The starting design is a 120-residue nanobody modelled against HypA, a hydrogenase maturation factor from Azospirillum. Its CDR3 runs alongside a target strand and rests against a neighbouring helix, while CDR2 reaches a separate patch of charged residues.

Target sequence: MHELSLCERLLDLLQEESRRHAFRRVTRIRLAVGQFACVDPDALRFAFDVVRRDTLADGAAVDIVQPPGLVWCDDCACEREVPSRLACCPTCGGQRLSPRGGDDLTLVELEVV

Starting nanobody: QVQLQESGGGLVQAGGSLRLSCAASGSDSSIQRMGWYRQAPGKQRELVAAIYSDGGTRYANSVKGRFTISRDNAANTVYLQMNSLKPEDTAVYYCNVRARYGPILSTDYWGQGTQVTVSS

Here is the predicted structure of the unmutated complex.
């Protein structure tokens, strides 16, 4: 359900991009599934294969990467990559962290014709 | 829906400066992040600098203290001021904009790239 709904929204985005940029088909899609996004990449790929049949994205190569979560640590004054939703900076132990990425599904890149 | 217009690349001597700019257009401005990546021959594309909607910035370690990212929110334009350039900074520089499309889905838009060449 969750992955299927995400794939339907992704397809809507691709169709909007097609109308705006006047391309007819997608040949390659690169997705980033952030480690904090609570999305299973295998389930996402399966759901997308179903949803994309007979669409402009049918037959496109799909690349999925899983970037780590990124936070800003106020105490270190820098960004840190974290493997999980930890309460502490992995370097200094500080708890003043602001999110910077890895909590969403991102359409990183398209190749089109 | 974001269209990008890049400018500012070129050839410069080591120690010199360049300023890159990238204007993002499109009436649906839910931009989360703007920034620059670069790709040198034989290397993978790497982040150079990013500026987030809350004003936070991120820099690659190799450019900290030399490069400054800034943006003009009214013009949806991001700038990269590159000072103290080194031959190792030679690469194609790509503008990148990440825009929100719904509660969890985002999309990246990429410029066509501009060549920066730093001669020793």
């Amino acid at each position: 359900m969750h992955e299927l709904s995400l794939c339907e929204r992704l397809l809507d985005l691709l169709q909007e991009e097609s109308r705006r940029h006047a391309f007819r088909r997608v040949t390659r899609i690169r997705l980033a599934v952030g480690q904090f996004a609570c999305v299973d990449p295998d389930a996402l790929r399966f759901a997308f294969d179903v949803v994309r049949r007979d669409t402009l994205a049918d037959g496109a190569a799909v690349d999925i990467v899983q970037p780590p979560g990124l936070v800003w640590c106020d105490d270190c004054a820098c960004e840190r990559e974290v493997p999980s939703r930890l309460a502490c900076c992995p370097t200094c132990g500080g708890q003043r962290l602001s999110p910077r990425g890895g909590d969403d599904l991102t359409l990183v890149e398209l190749e089109v014709v | 829906q974001v269209q990008l217009q890049e400018s500012g690349g070129g050839l410069v001597q080591a120690g010199g400066s360049l300023r890159l700019s990238c204007a993002a257009s499109g009436s649906d401005s839910s931009i989360q992040r703007m920034g620059w990546y670069r790709q040198a021959p034989g290397k993978q594309r790497e982040l150079v600098a990013a500026i987030y909607s809350d004003g936070g910035t991120r820099y690659a370690n190799s450019v900290k203290g030399r490069f400054t990212i800034s943006r003009d929110n009214a013009a949806n334009t991001v700038y990269l001021q590159m000072n103290s350039l080194k031959p190792e900074d030679t690469a194609v520089y790509y503008c990148n904009v990440r825009a929100r499309y719904g509660p969890i889905l985002s999309t990246d838009y990429w410029g066509q790239g501009t060549q920066v060449t730093v001669s020793s």

Residues are numbered sequentially along each chain, not by an antibody scheme. Binder residues Ile104, Ser106 and Asp108 make backbone hydrogen bonds with target Leu105 and Leu107. Binder Tyr101 and Leu105 lie against the helix around target Leu13. In CDR2, Asp54 forms a salt bridge with target Arg100, and Arg58 forms another with target Glu79.

All structures here are computed, as is every verdict on whether binding rises, falls or holds; nothing was measured. Each mutant is compared with the parent sequence, meaning the best design so far, and replacements are always in the binder.

The first mutant, Gly56→Asp, gives a predicted loss. This CDR2 glycine only grazes target Arg100. An acid beside an arginine might look attractive, but the mutant cannot be placed on the target with confidence, so there are no new contacts to explain the result.

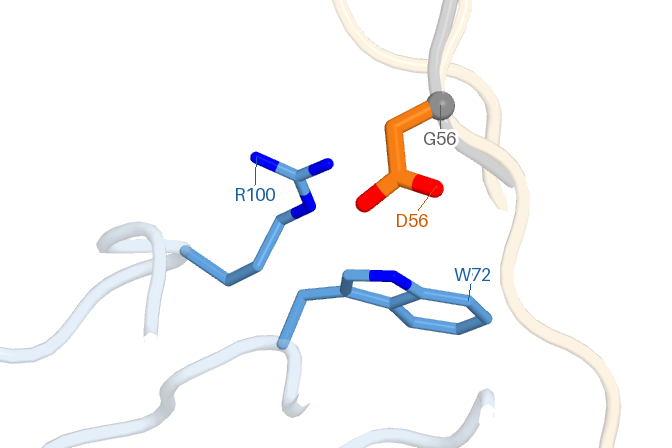
Gly56→Asp laid onto the parent's pose near target Trp72 and Arg100, with the old side chain in gray, the new one in orange and target residues in blue. Here and below, any dashes link polar atoms that lie close in one sampled model; only those that persist from model to model count as bonds in the text.

With Ser106→Gly, predicted binding is weaker. The serine sits in the paired stretch of CDR3, where it also hydrogen-bonds to target Asp104 and touches Thr106. The mutant has no reliable pose. Glycine removes the hydroxyl and makes the backbone more flexible, and either could matter.

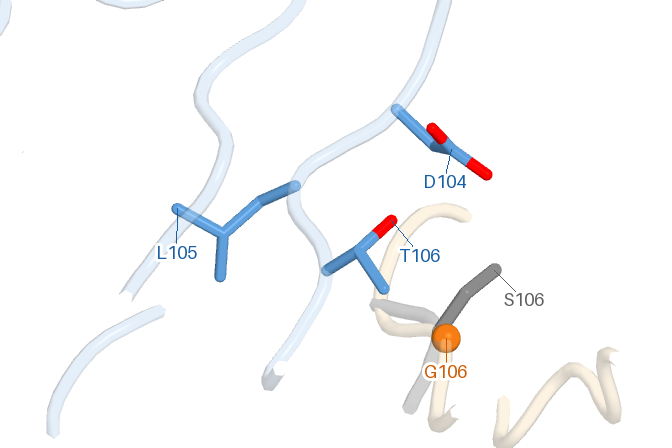
Ser106→Gly beside target Asp104, Leu105 and Thr106.

Gly102→Asn leads to a predicted loss. The CDR3 glycine makes only glancing contact with Arg9 on the target helix. The asparagine version yields no trustworthy placement, leaving the cause open.

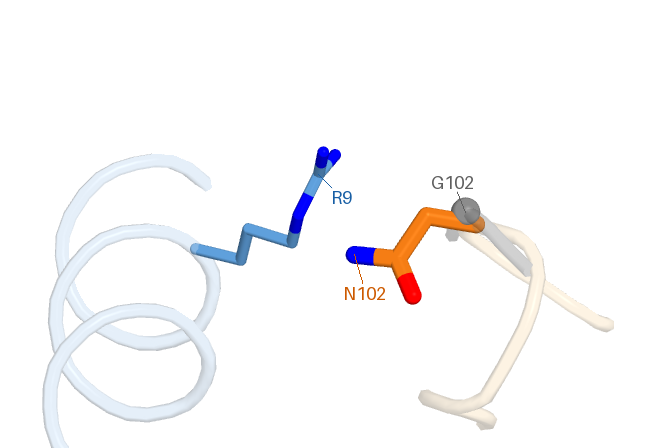
Gly102→Asn near target Arg9.

Ile104→Gly brings a large predicted gain and becomes the parent sequence. The isoleucine lay against target Asp104; glycine gives up that contact but keeps the backbone hydrogen bond to target Leu105. Elsewhere, binder Arg45 gains a salt bridge to target Glu109, binder Arg58 gains one to Glu81, and binder Tyr101 meets Arg9, while binder Tyr109 loses its hydrogen bond to Glu17. Removing a bulky, branched side chain may let the whole nanobody settle more comfortably.

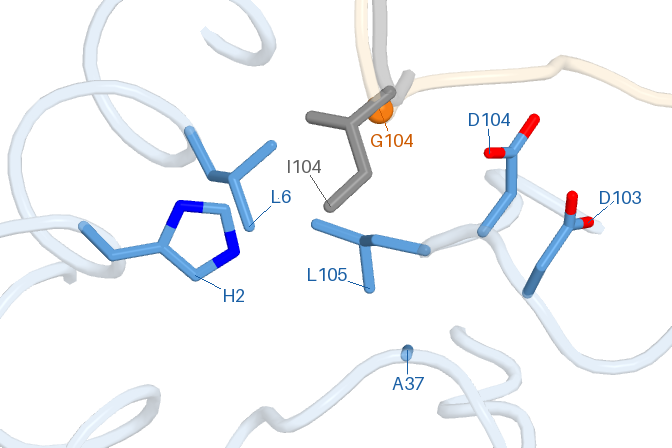
Ile104→Gly among target His2, Leu6, Ala37, Asp103, Asp104 and Leu105.

Predicted binding weakens with Tyr52→Asp. The CDR2 tyrosine lightly brushes target Leu70, Glu79 and Arg100, whereas the aspartate puts a negative charge close to Glu79. Repulsion is a plausible cause, and the bridge from binder Arg45 to target Glu109 also disappears.

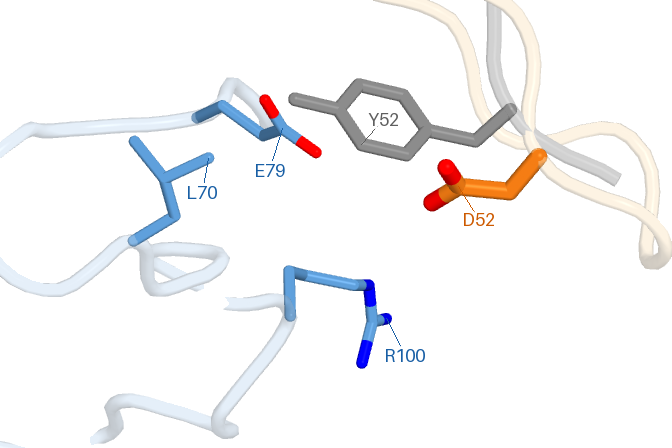
Tyr52→Asp near target Leu70, Glu79 and Arg100.

Arg58→Lys preserves the charge but produces a predicted loss. The arginine rests on target Leu70 and Glu79 and forms salt bridges with both Glu79 and Glu81. Lysine keeps only the contacts with Glu79, and a new bridge from binder Arg100 to target Asp103 does not compensate. Arginine's broad guanidinium group seems better able to span two acids.

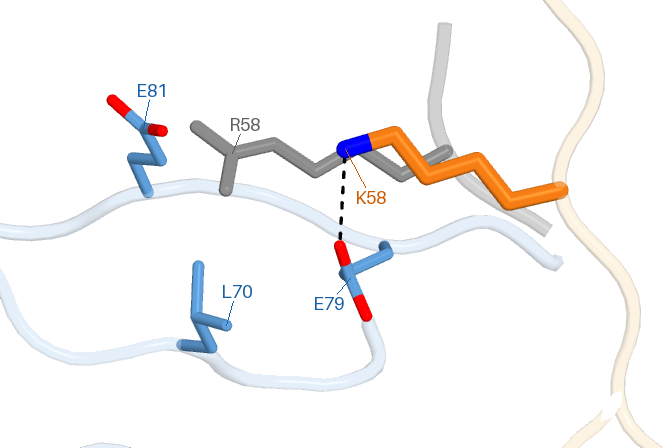
Arg58→Lys with target Leu70, Glu79 and Glu81.

Tyr52→Phe leaves predicted binding about the same, so the parent keeps its tyrosine. Phenylalanine lies against target Glu79 and Arg100, which the tyrosine only skimmed. The hydroxyl appears dispensable here, provided the uncharged ring remains.

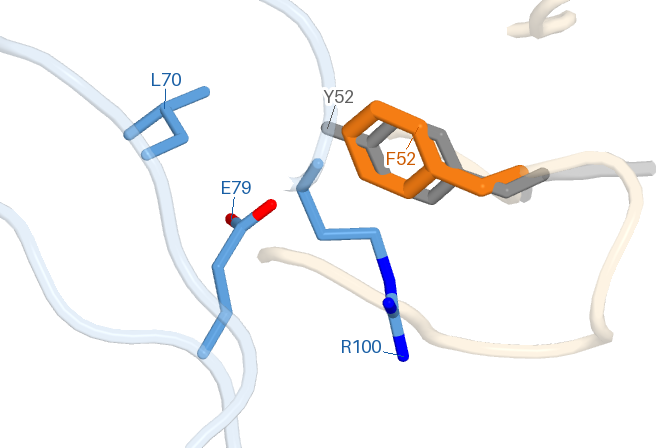
Tyr52→Phe beside target Leu70, Glu79 and Arg100.

There is no clear predicted change for Tyr101→Ile, and it is not adopted. This CDR3 tyrosine covers target Arg9 and Leu13 and hydrogen-bonds to Glu16, while isoleucine touches only Leu13. Binder Leu105 and Thr107 also lose contacts with the helix. That so much can go at no apparent cost suggests that the hydrophobic contact with Leu13 is the useful part of this position.

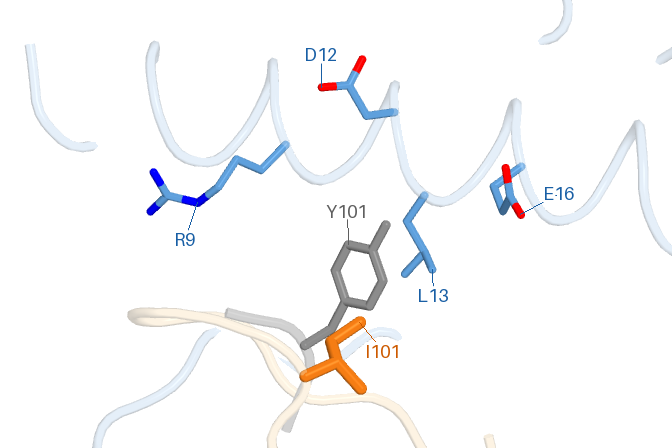
Tyr101→Ile facing target Arg9, Asp12, Leu13 and Glu16.

Gly102→Leu gives a predicted gain and joins Gly104 in the parent sequence. Leucine rests against target Arg9, which glycine hardly reached. An arginine's charged tip sits on a hydrocarbon stem, and that stem may suit leucine better than the polar asparagine tried in the starting design. The surroundings adjust too: binder Arg100 gains a salt bridge to target Asp103, and binder Tyr101 and Pro103 give up contacts with Arg9.

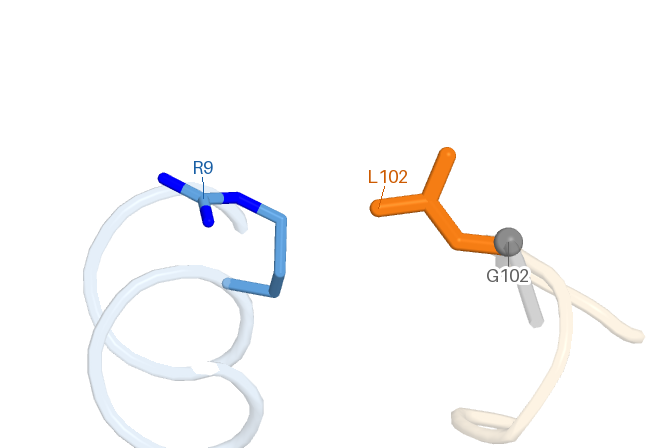
Gly102→Leu beside target Arg9.

The double mutant Gly56→Gln + Arg58→Lys has weaker predicted binding. Glutamine adds contacts with target Trp72 and Arg100, but lysine again lacks arginine's reach to Leu70 and Glu81. Since the lysine replacement was unfavorable alone, it could account for this result, and the glutamine's own effect remains unknown.

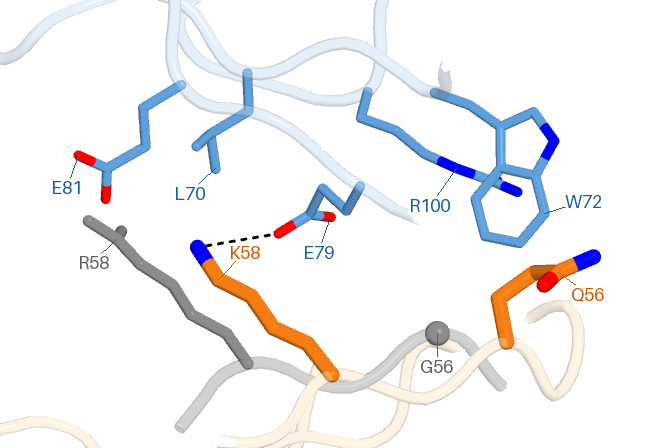
Gly56→Gln + Arg58→Lys among target Leu70, Trp72, Glu79, Glu81 and Arg100.

On the current parent, Tyr52→Asp causes a large predicted loss. The tyrosine now lies against target Arg100, and with aspartate no dependable pose emerges. The result fits the earlier suggestion of repulsion from target Glu79, though it cannot confirm it.

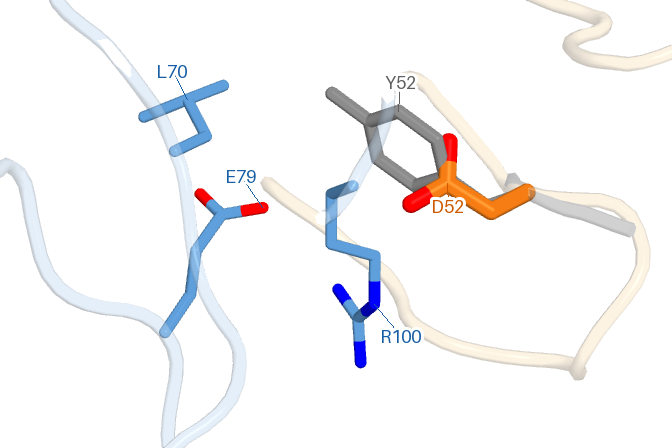
Tyr52→Asp laid onto the parent's pose near target Leu70, Glu79 and Arg100.

Gly104→Pro results in a predicted loss. The glycine makes backbone hydrogen bonds with target Asp104 and Leu105. Proline keeps the bond to Leu105 and adds hydrophobic contacts with Leu6, Ala37 and Val39, but the nanobody shifts. Despite some gains elsewhere, binder Arg45 loses its bridge to target Glu109 and binder Arg58 leaves Leu70. Better local packing apparently does not pay for disturbing the wider interface.

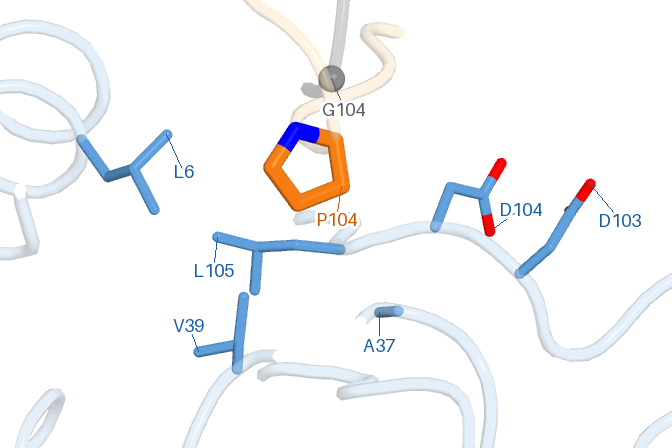
Gly104→Pro among target Leu6, Ala37, Val39, Asp103, Asp104 and Leu105.

For Gly104→Lys, predicted binding is weaker as well. Lysine retains the backbone bond to target Leu105 but forms no salt bridge with the nearby aspartates. The hydrogen bond to target Asp104 goes, as does the bridge from binder Arg100 to target Asp103. With isoleucine, proline and lysine all behind glycine, this position probably benefits from minimal bulk or a flexible backbone.

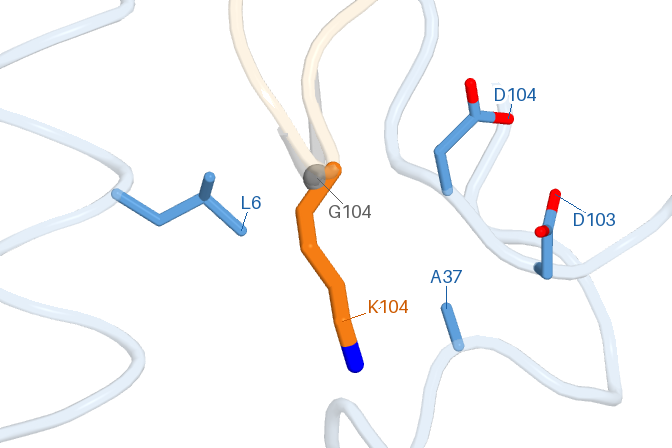
Gly104→Lys near target Leu6, Ala37, Asp103 and Asp104.

Gly56→Asp, repeated on this parent, shows a large predicted loss. Once more, a glycine at the fringe of target Arg100 gives way to an aspartate and the pose becomes uncertain. The CDR2 turn may need glycine's flexibility, or the region may tolerate no further acid; the models cannot distinguish these ideas.

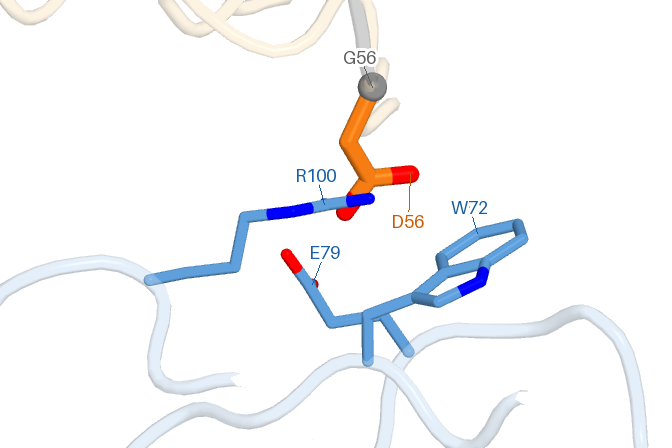
Gly56→Asp laid onto the parent's pose near target Trp72, Glu79 and Arg100.

Tyr101→Ile + Thr107→Val yields a predicted gain, and both replacements enter the parent sequence. Isoleucine keeps the contact with target Leu13 and drops those with Glu16. Valine gives up threonine's hydrogen bond to the backbone of target Leu107 and sits loosely near target Leu13, Thr106 and Leu107. A less polar surface may suit these leucines, and valine is comfortable in strands. Still, valine was never tested alone and isoleucine was neutral on a different parent, so the credit belongs to the pair.

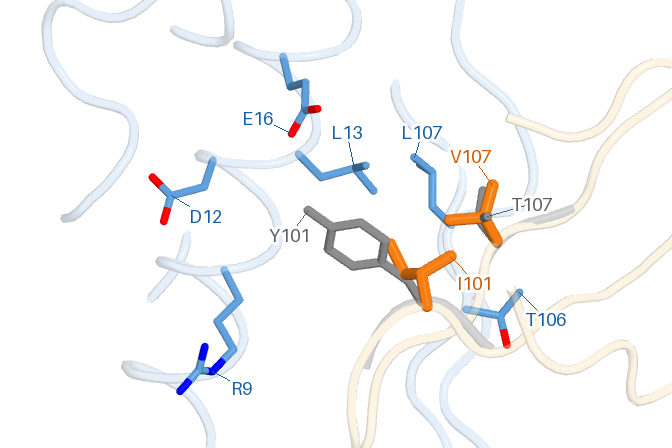
Tyr101→Ile + Thr107→Val with target Arg9, Asp12, Leu13, Glu16, Thr106 and Leu107.

A large predicted loss follows Asp108→Ala. Both aspartate and alanine pair through the backbone with target Leu107 and touch Val108, so the contacts do not explain the difference. The aspartate might help to organize CDR3 itself, but that is conjecture.

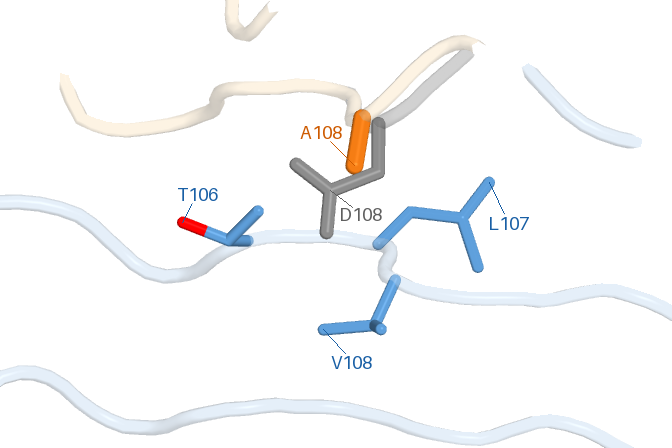
Asp108→Ala beside target Thr106, Leu107 and Val108.

Tyr52→Asp in this background again weakens predicted binding. The aspartate replaces the ring's contact with target Arg100 by a salt bridge, but it also sits close to target Glu79. Meanwhile, binder Asp54 loses its own bridge to that arginine and binder Arg58 leaves Leu70. The new acid seems merely to take over a neighbour's partner while adding repulsion.

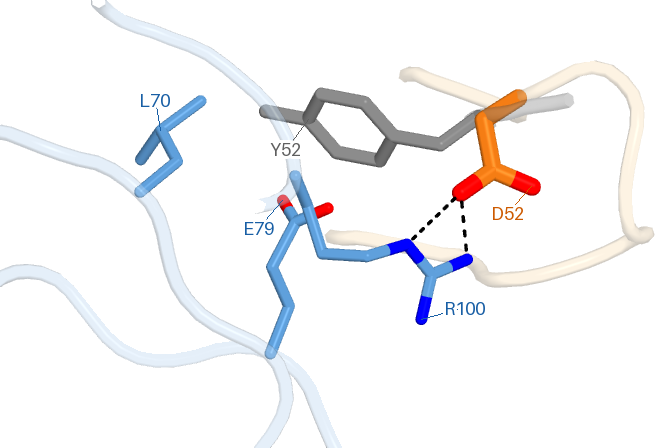
Tyr52→Asp with target Leu70, Glu79 and Arg100.

Revisiting Ser106→Gly gives a predicted loss. This time the mutant has a pose, and its backbone bonds to target Leu105 and Leu107 survive. Missing are the serine's hydrogen bond to target Asp104 and its packing against Asp104 and Thr106, which suggests that the small side chain adds something beyond strand pairing.

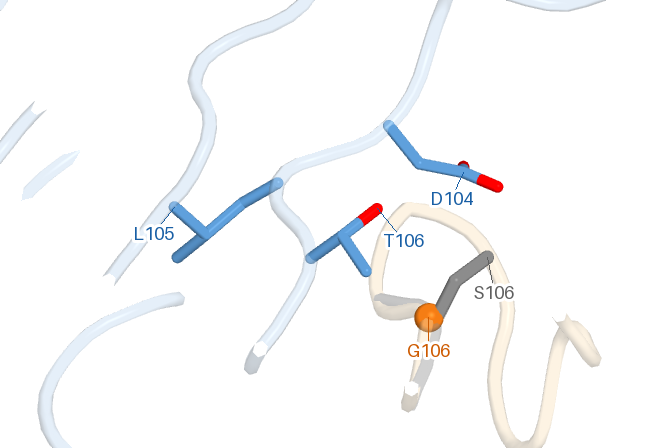
Ser106→Gly alongside target Asp104, Leu105 and Thr106.

Thr57→His makes no appreciable difference to predicted binding and is not retained. Both side chains scarcely reach target Glu79, as befits a CDR2 position at the edge of the interface.

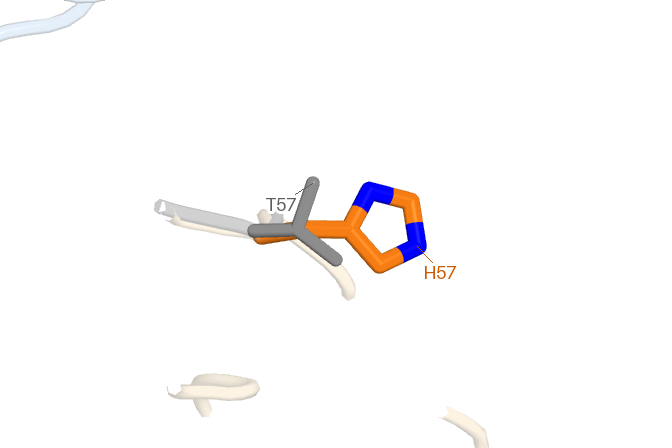
Thr57→His, with no target residue close enough to be drawn.

The best design overall carries Tyr101→Ile + Gly102→Leu + Ile104→Gly + Thr107→Val, all in CDR3. Its predicted binding is far stronger than that of the starting design, and its interface is modelled with confidence.

Final nanobody: QVQLQESGGGLVQAGGSLRLSCAASGSDSSIQRMGWYRQAPGKQRELVAAIYSDGGTRYANSVKGRFTISRDNAANTVYLQMNSLKPEDTAVYYCNVRARILPGLSVDYWGQGTQVTVSS

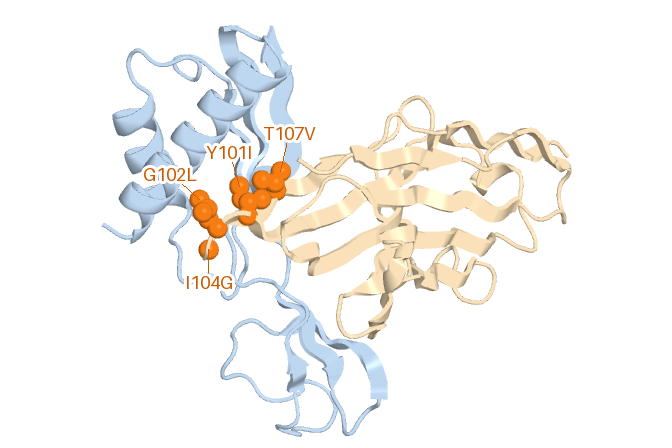
The whole final complex, with the target in pale blue, the binder in pale orange and the side chains that differ from the start as orange spheres.

For this target, the predictions favor a CDR3 that pairs with the strand from target Leu105 to Val108, using the backbones of binder positions 104, 106 and 108 and framework Trp110. Along that stretch they prefer glycine at 104, serine at 106 for its hydrogen bond to target Asp104, and aspartate over alanine at 108. Toward the helix they favor aliphatic side chains: leucine at 102 against target Arg9, and isoleucine at 101 against Leu13 in combination with valine at 107.

Around this core, the preferred model matches charges. Binder Arg58 spans target Glu79 and Glu81, binder Arg45 meets Glu109, binder Arg100 meets Asp103 and Asp104, and binder Asp54 meets target Arg100, though only Arg58 was tested by replacement. An uncharged aromatic ring, tyrosine or phenylalanine, suits binder position 52. The predictions argue against aspartate at 52 or 56, lysine at 58, asparagine at 102, glycine at 106, and any of the larger residues tried at 104, even when a replacement offers a new contact of its own.